Interviewer: The binder covers a mostly helical face of corrinoid adenosyltransferase from Prevotellaceae.

The target sequence, possibly one domain, is: MVVYTKRGDGGETSLGNGLRVAKDDVRIETNGELDELTSLLGIVTEYAAHDAVLQQQLMDVQQLLMQLMAHVADDTRTVDNAAFEAKVREMERYIDANSPRHAFCFVRPGGNLLTAHLHYARAKTRTCERRLWSLQRTQPISSCCLQFINRLSDFLYVAALQAR

The starting minibinder is: GLSRRERLRRLLRRFDRALRRFEDLGGLDDDALRAVAESYLRLYDFFQYSPPFNAAEYRLFRDAFNRAFAAMHAYEARKRRRAQ

Predicted structure:
């Protein structure tokens, strides 16, 4: 069951502007997904208590996600493109340094809560990426933010492999 | 119905066409950029909801993202220059 789609079917907002209602619905859905991802990364950060480097990386990601949510809510707000670009480069360095050369690693469900939650966060990040591309059809989204979300899912995948 | 391989080829061709049209129109046309985004989203959905894919197919998807990102990034730079 998808509560959001039922709201779209008959629960239009009270704003009364057809274009405004459609745009606000996509913004609301997108920010709902980003908020869930940010909250999930808070949980992952707690499970990463013994890895201060990973914790800091995840906290940096959460800060950028909050900036992205503000941009989604008000498209006249700019983002710090340099900060997004710098984080993308940092994630790429991590991915390149820690990706397996030839083998695909099995992610063991359960028994390791950090790994399991990192995998869940990766899946949620992909959901957020889809929402942002869908929103791009109706309002400008910074390309650096789209790159950030794309790389974040890869970063979380590799982090999950490393935390095994 | 079409095979998964043929469906992927059709989606990639639509994406390639959208990018080509965007470039042919000078990289500033809002409707053409929207078509790039829409065609990429169709690829995204296909890869999200129709696995598994082999490594070569995932490379095509990664390349598609990089091409869509490059188009959007160039569009942003061009729009900034025109606003100055």
């Amino acid at each position: 069951m998808v509560v959001y789609t039922k709201r779209g079917d008959g629960g239009e907002t009270s704003l009364g502007n057809g274009l405004r209602v459609a745009k606000d619905d996509v913004r609301i859905e997108t920010n709902g997904e980003l908020d869930e991802l940010t909250s999930l990364l808070g949980i992952v950060t707690e499970y990463a208590a013994h890895d201060a480097v990973l914790q800091q990386q995840l906290m940096d990601v959460q800060q950028l996600l909050m900036q992205l949510m503000a941009h989604v809510a008000d498209d006249t707000r700019t983002v710090d493109n340099a900060a997004f670009e710098a984080k993308v480069r940092e994630m790429e360095r991590y991915i390149d340094a820690n990706s397996p050369r030839h083998a695909f690693c099995f992610v063991r469900p359960g028994g390791n809560l950090l790994t399991a939650h990192l995998h869940y966060a990766r899946a949620k990040t992909r959901t957020c990426e889809r929402r942002l591309w869908s929103l791009q059809r109706t309002q400008p989204i910074s390309s650096c933010c789209l790159q950030f979300i794309n790389r974040l899912s890869d970063f979380l995948y590799v982090a999950a492999l490393q935390a095994r | 119905g079409l095979s998964r391989r043929e469906r992927l080829r059709r989606l990639l061709r639509r994406f390639d066409r959208a990018l080509r049209r965007f470039e042919d129109l000078g990289g500033l046309d809002d409707d053409a950029l929207r078509a790039v985004a829409e065609s990429y989203l169709r690829l995204y959905d296909f890869f999200q909801y129709s696995p598994p894919f082999n490594a070569a197919e995932y490379r095509l998807f990664r390349d598609a993202f990089n091409r869509a990102f490059a188009a959007m990034h160039a569009y942003e730079a061009r729009k900034r220059r025109r606003a100055q």

What does that surface offer?

Designer: The target's Trp133 and Leu146 form a hydrophobic patch, bordered by Arg126, Arg130, Arg137, Ser143 and Asn150. The binder lays its second and third helices across it. All verdicts on binding here come from computed interfaces in computed structures, with nothing measured.

Interviewer: What does A55E/A74E do?

Designer: The modelled interaction gets much weaker. Neither binder alanine, both in helix 3, has a steady contact. Glu55 only grazes the target's Ala103 and Phe104, and Glu74 finds no partner, so the contacts leave the loss unexplained.

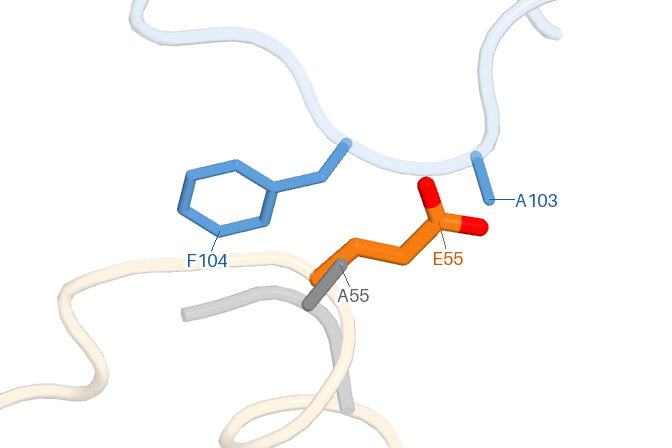
A55E beside target Ala103 and Phe104, with the old side chain gray, the new one orange and target residues blue. These views use one predicted model apiece and draw its polar contacts as dashes; a bond that most other predictions lack is treated as absent in the text.

Interviewer: Back on the starting design, what about A37V/Y40F?

Designer: That is predicted to be strongly deleterious. Both original helix 2 residues rest against the target's Trp133. With a branched valine and no tyrosine hydroxyl, the binder has no reliable placement, so neither swap can be singled out.

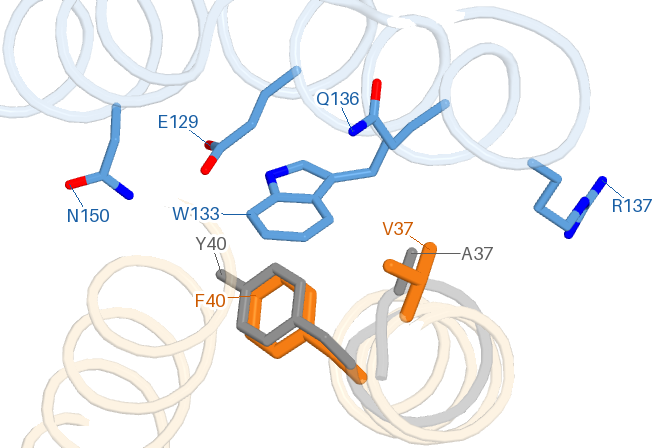
A37V/Y40F with target Glu129, Trp133, Arg137 and Asn150.

Interviewer: And L33F/F65Q?

Designer: The modelled interaction weakens sharply. Binder position 33 skims the target's Gln136 either way. But the binder's Phe65, in helix 3, nestles among target Trp133, Leu146, Gln147 and Asn150, whereas glutamine only brushes Asn150. The binder's Phe69 takes over some of those contacts, apparently without compensating.

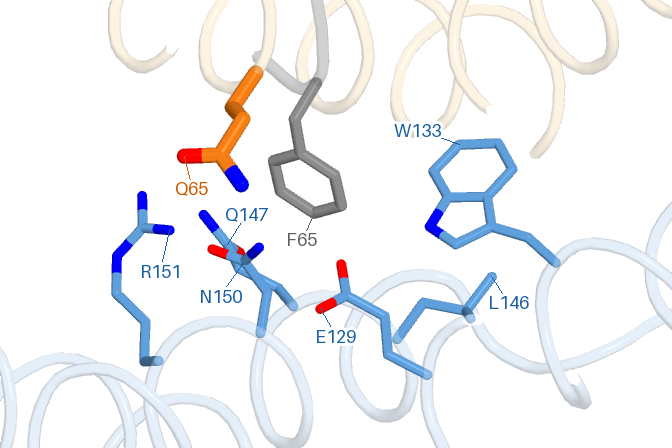
F65Q with target Trp133, Leu146, Gln147 and Asn150.

Interviewer: How does A37I/D45E/N66D fare?

Designer: It is predicted to be deleterious. The binder's Ile37 reaches target Gln136 as well as Trp133, Glu45 preserves the salt bridge to target Arg130, and Asp66 turns a hydrogen bond with target Arg151 into a salt bridge. That sounds favorable, though the binder's Arg62 now lies near the like-charged Arg151. The cause is unclear.

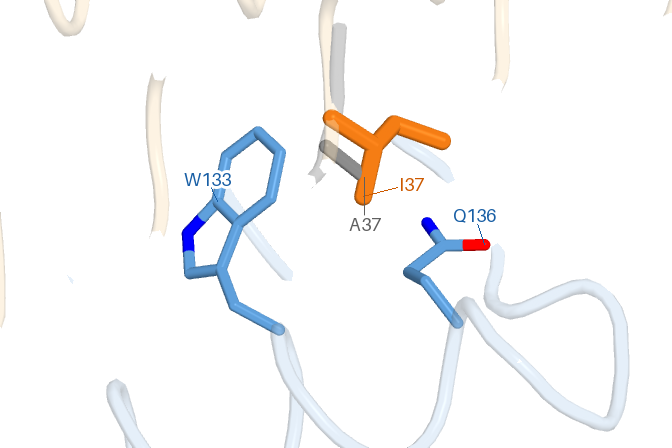
A37I with target Trp133 and Gln136.

Interviewer: What happens with F61R/H73R?

Designer: The modelled interaction gets far weaker. Binder Arg61 forms a salt bridge with the target's Asp154 but sits near its positive Arg126. Binder Arg73 trades histidine's hydrogen bond to target Ser143 for a salt bridge with Glu85. The new ion pairs apparently cannot offset the repulsion or the lost bond.

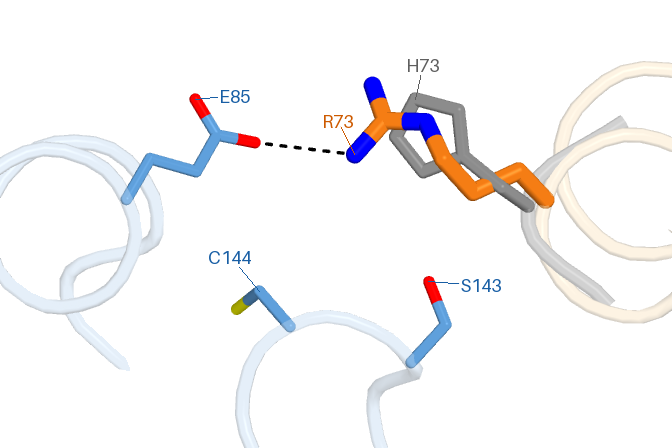
H73R with target Glu85, Ser143 and Cys144.

Interviewer: What about A37V/F65Q?

Designer: The pair is predicted to be highly deleterious. Binder Val37 still meets the target's Trp133, and Gln65 hydrogen-bonds to its Asn150, probably a poor substitute for a ring's broad hydrophobic contact. The binder's Leu41 and Tyr44 also lose their packing against target Arg130.

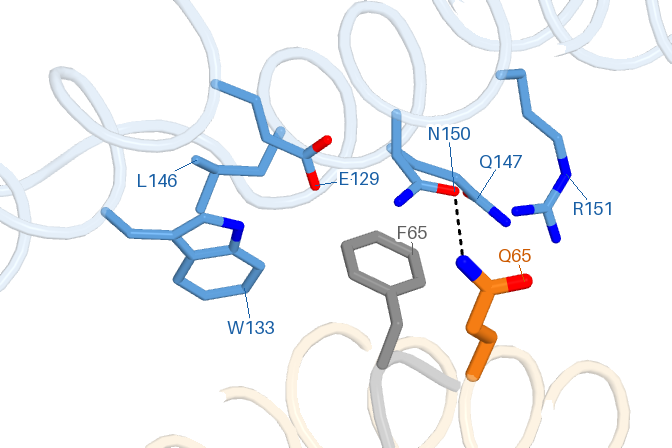
F65Q with target Trp133, Leu146 and Asn150.

Interviewer: And E38S/F65Q?

Designer: Again the modelled interaction is much weaker. The swaps remove binder Glu38, which forms a salt bridge with the target's Arg137, along with the ring at 65. No dependable binding arrangement emerges, but F65Q is the common thread with earlier losses.

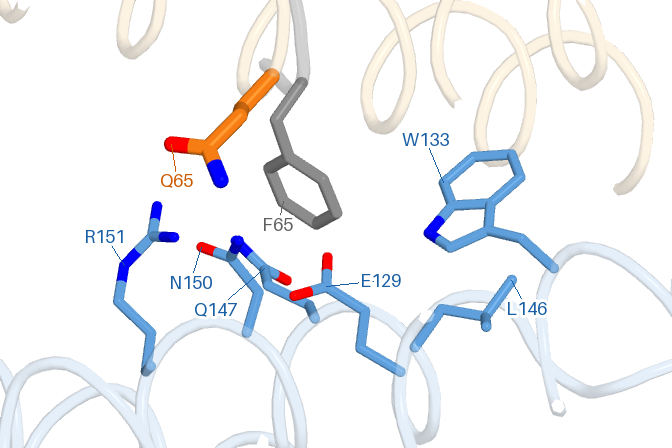
F65Q with target Trp133, Leu146, Gln147 and Asn150.

Interviewer: What comes of R34Q/F69V/M72Q?

Designer: A strongly deleterious effect is predicted. Originally, binder Arg34 leans on the target's Arg137, Phe69 covers its Ser143 and Gln147, and Met72 touches its Trp133, Gln136, Ser143 and Leu146. The variant's position is uncertain. Shrinking one hydrophobic side chain and making another polar plausibly undermines helix 3's grip.

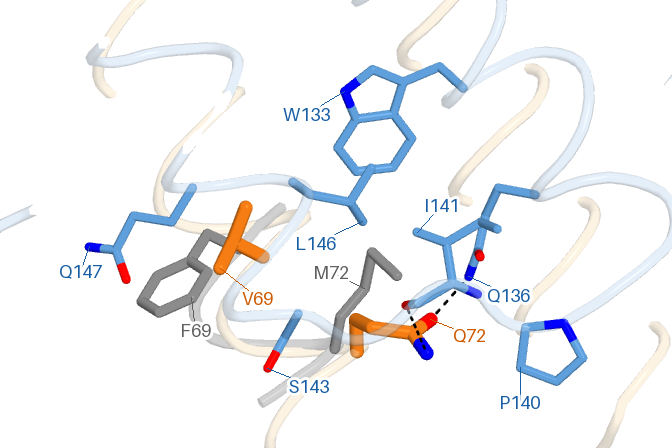
M72Q/F69V with target Trp133, Gln136, Ser143, Leu146 and Gln147.

Interviewer: How about Y44F/F53Q/A55Q?

Designer: The modelled interaction gets stronger, and this becomes the working design. Binder Phe44 gives up tyrosine's hydrogen bond to the backbone of target Arg126 but still lies along Arg126, Glu129 and Arg130, whose side chains offer nonpolar stems to a ring. Binder loop position 53 has no steady contact either way, while Gln55 gains one with the target's Phe104. Any of these swaps could contribute.

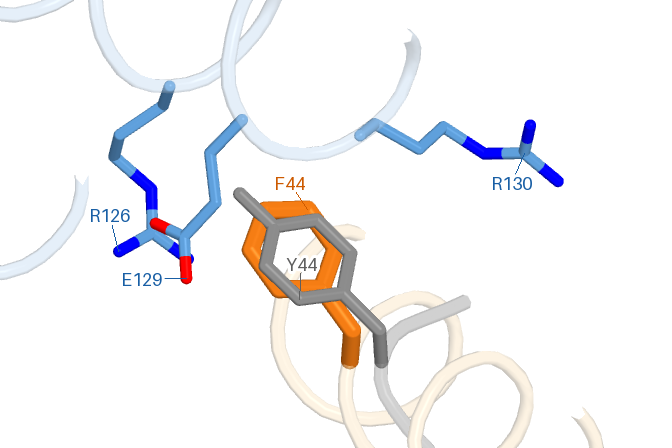
Y44F with target Arg126, Glu129 and Arg130.

Interviewer: Building on that, what does R34K/E38S do?

Designer: It is predicted to be beneficial, and both swaps join the working design. Binder Lys34 rests against the target's Arg137 as arginine did, Ser38 touches it more lightly than glutamate, and Asp45 gains packing against target Arg130. This doesn't clearly explain the gain, but glutamate at 38 appears dispensable.

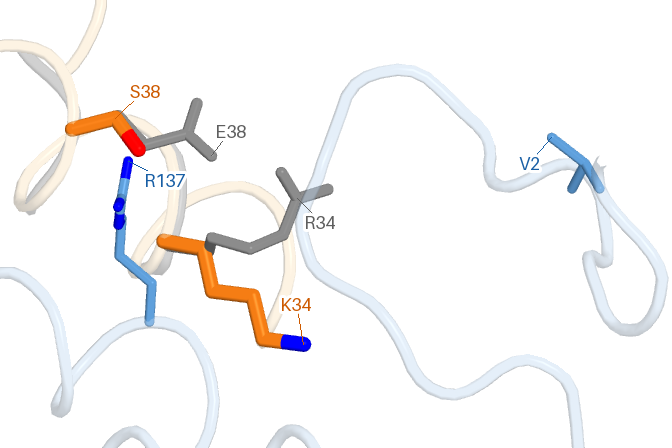
R34K/E38S with target Val2 and Arg137.

Interviewer: What about A37V/F44S?

Designer: The modelled interaction becomes far weaker. Binder Val37 keeps contact with the target's Trp133, but Ser44 scarcely reaches its Arg126 and Glu129. The binder shifts, and its Leu41 and Asp45 lose packing against target Arg130. Position 44 probably needs its ring, although the valine may share the blame.

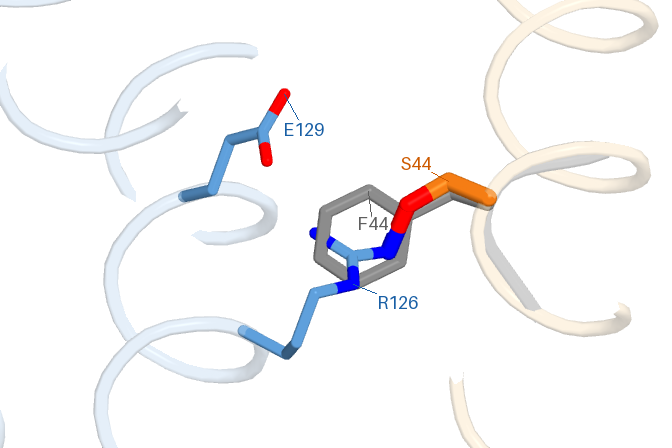
F44S with target Arg126 and Glu129, the old binder overlaid on the new pose.

Interviewer: And R62K/M72L?

Designer: Here the modelled interaction strengthens, so the working design takes both. Binder Arg62 has no steady partner, whereas lysine hydrogen-bonds to the target's Asn150 and forms a salt bridge with Asp154, despite the nearby positive Arg151. Binder Leu72 keeps target Gln136 and Ser143 but gives up Trp133 and Leu146. The binder's Tyr40 also gains a hydrogen bond to target Glu129. The added polar bonds may explain the gain, though neither swap is isolated.

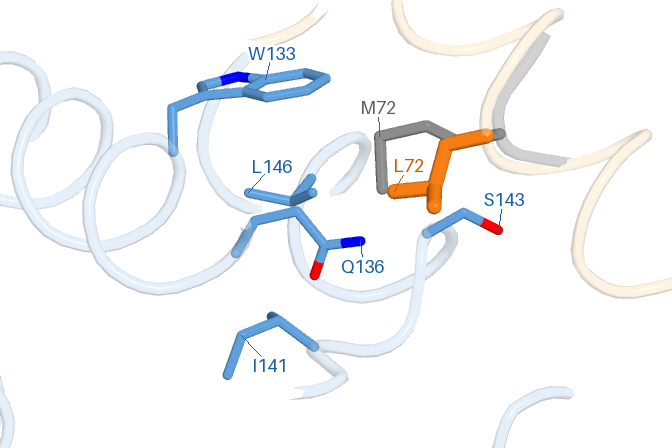
M72L with target Trp133, Gln136, Ser143 and Leu146.

Interviewer: What is the outcome for A37V/Y58A?

Designer: It is predicted to be very deleterious. Binder Val37 adds target Gln136 to alanine's contacts with Trp133 and Arg137, while removing binder Tyr58 leaves its contact with target Phe104 unfilled. The hydrogen bonds from binder Tyr40 and Lys62 vanish too. Every enlargement at 37 so far accompanies a loss, hinting at tight space, but always alongside other swaps.

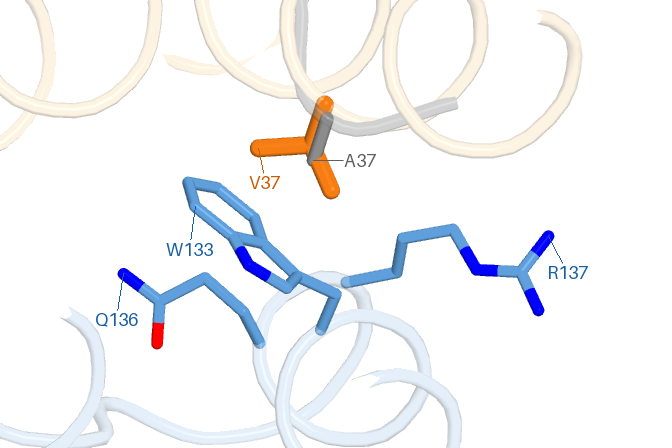
A37V with target Trp133, Gln136 and Arg137.

Interviewer: How does N54S/F65Q compare?

Designer: The modelled interaction weakens greatly. Binder loop position 54 only grazes the target's Phe104 with either residue. Binder Gln65 makes just glancing contact with target Glu129 and Asn150, and Phe69 again takes up contacts with target Trp133 and Leu146. Such losses with each different partner swap make a good case for the ring at 65.

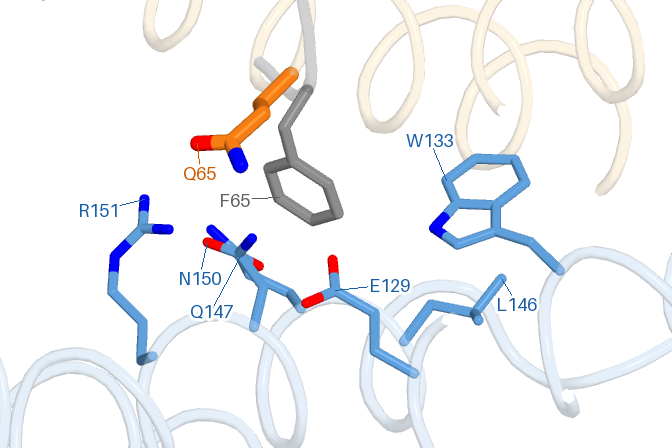
F65Q with target Glu129, Trp133, Leu146 and Asn150.

Interviewer: What does F69Y/E76R do?

Designer: The prediction is strongly deleterious. Binder Tyr69 keeps phenylalanine's contacts with the target's Ser143 and Gln147. But binder Glu76 hydrogen-bonds to both the backbone and side chain of Ser143, while arginine merely brushes target Pro140 and Ile141. Arginine cannot accept those bonds, making it the likelier cause.

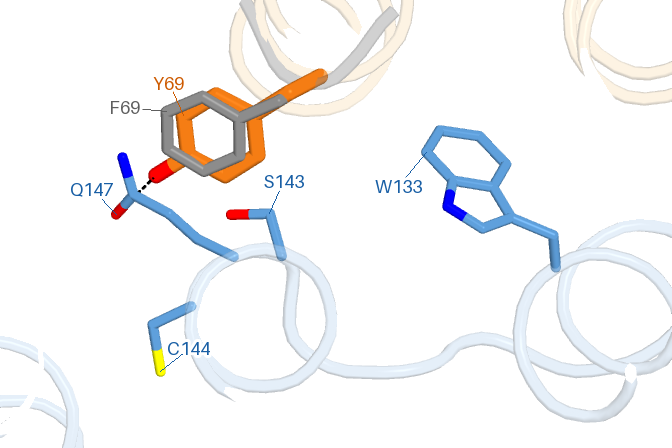
F69Y with target Trp133, Ser143, Cys144 and Gln147.

Interviewer: And F61R/A77R?

Designer: That is predicted to be neutral, and the working design stays unchanged. Binder Arg61 replaces a light touch on the target's Arg126 with a like charge nearby, position 77 has no steady contact either way, and binder Lys62 loses its bond to target Asn150. Tolerance of F61R here points toward H73R in the earlier loss, though the surrounding design differs.

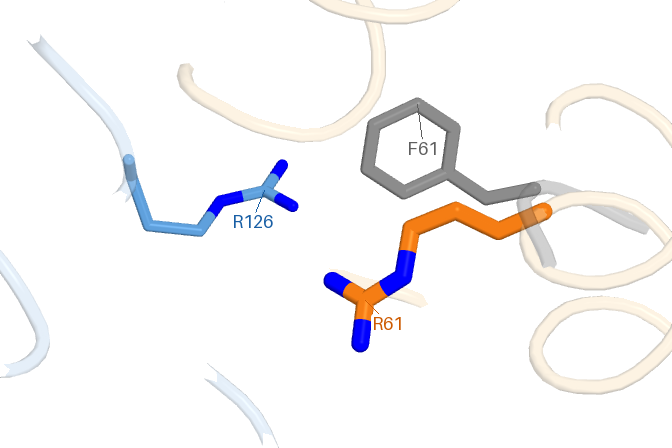
F61R with target Arg126.

Interviewer: Which design comes out best overall?

Designer: The one carrying R34K/E38S/Y44F/F53Q/A55Q/R62K/M72L. Its modelled interaction is much stronger than the starting design's, and its interface is confidently predicted.

Its sequence is: GLSRRERLRRLLRRFDRALRRFEDLGGLDDDALKAVASSYLRLFDFFQYSPPQNQAEYRLFKDAFNRAFAALHAYEARKRRRAQ

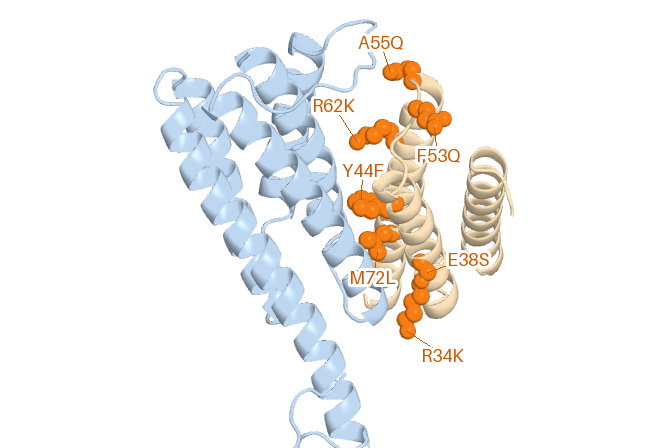
The whole final complex, target pale blue and binder pale orange, with side chains that differ from the start as orange spheres.

Interviewer: So what does this target want from a binder?

Designer: The predictions favor a hydrophobic center around the target's Trp133 and Leu146, with binder Phe65 best supported, joined by Tyr40, Leu41 and a small Ala37. They favor an aromatic ring at binder position 44 along target Arg126 and Arg130, and hydrophobic residues at 69 and 72, with Tyr58 against target Phe104.

At the rim, the favored design places binder His73 and Glu76 on target Ser143, Lys62 by Asn150 and Asp154, Asp45 by Arg130, and Lys34 and Ser38 by Arg137. The predictions argue against glutamine at binder position 65 and, more tentatively because swaps come in groups, against bulk at 37, serine at 44 and arginine at 73 or 76. An extra salt bridge is no guarantee of a stronger modelled interaction.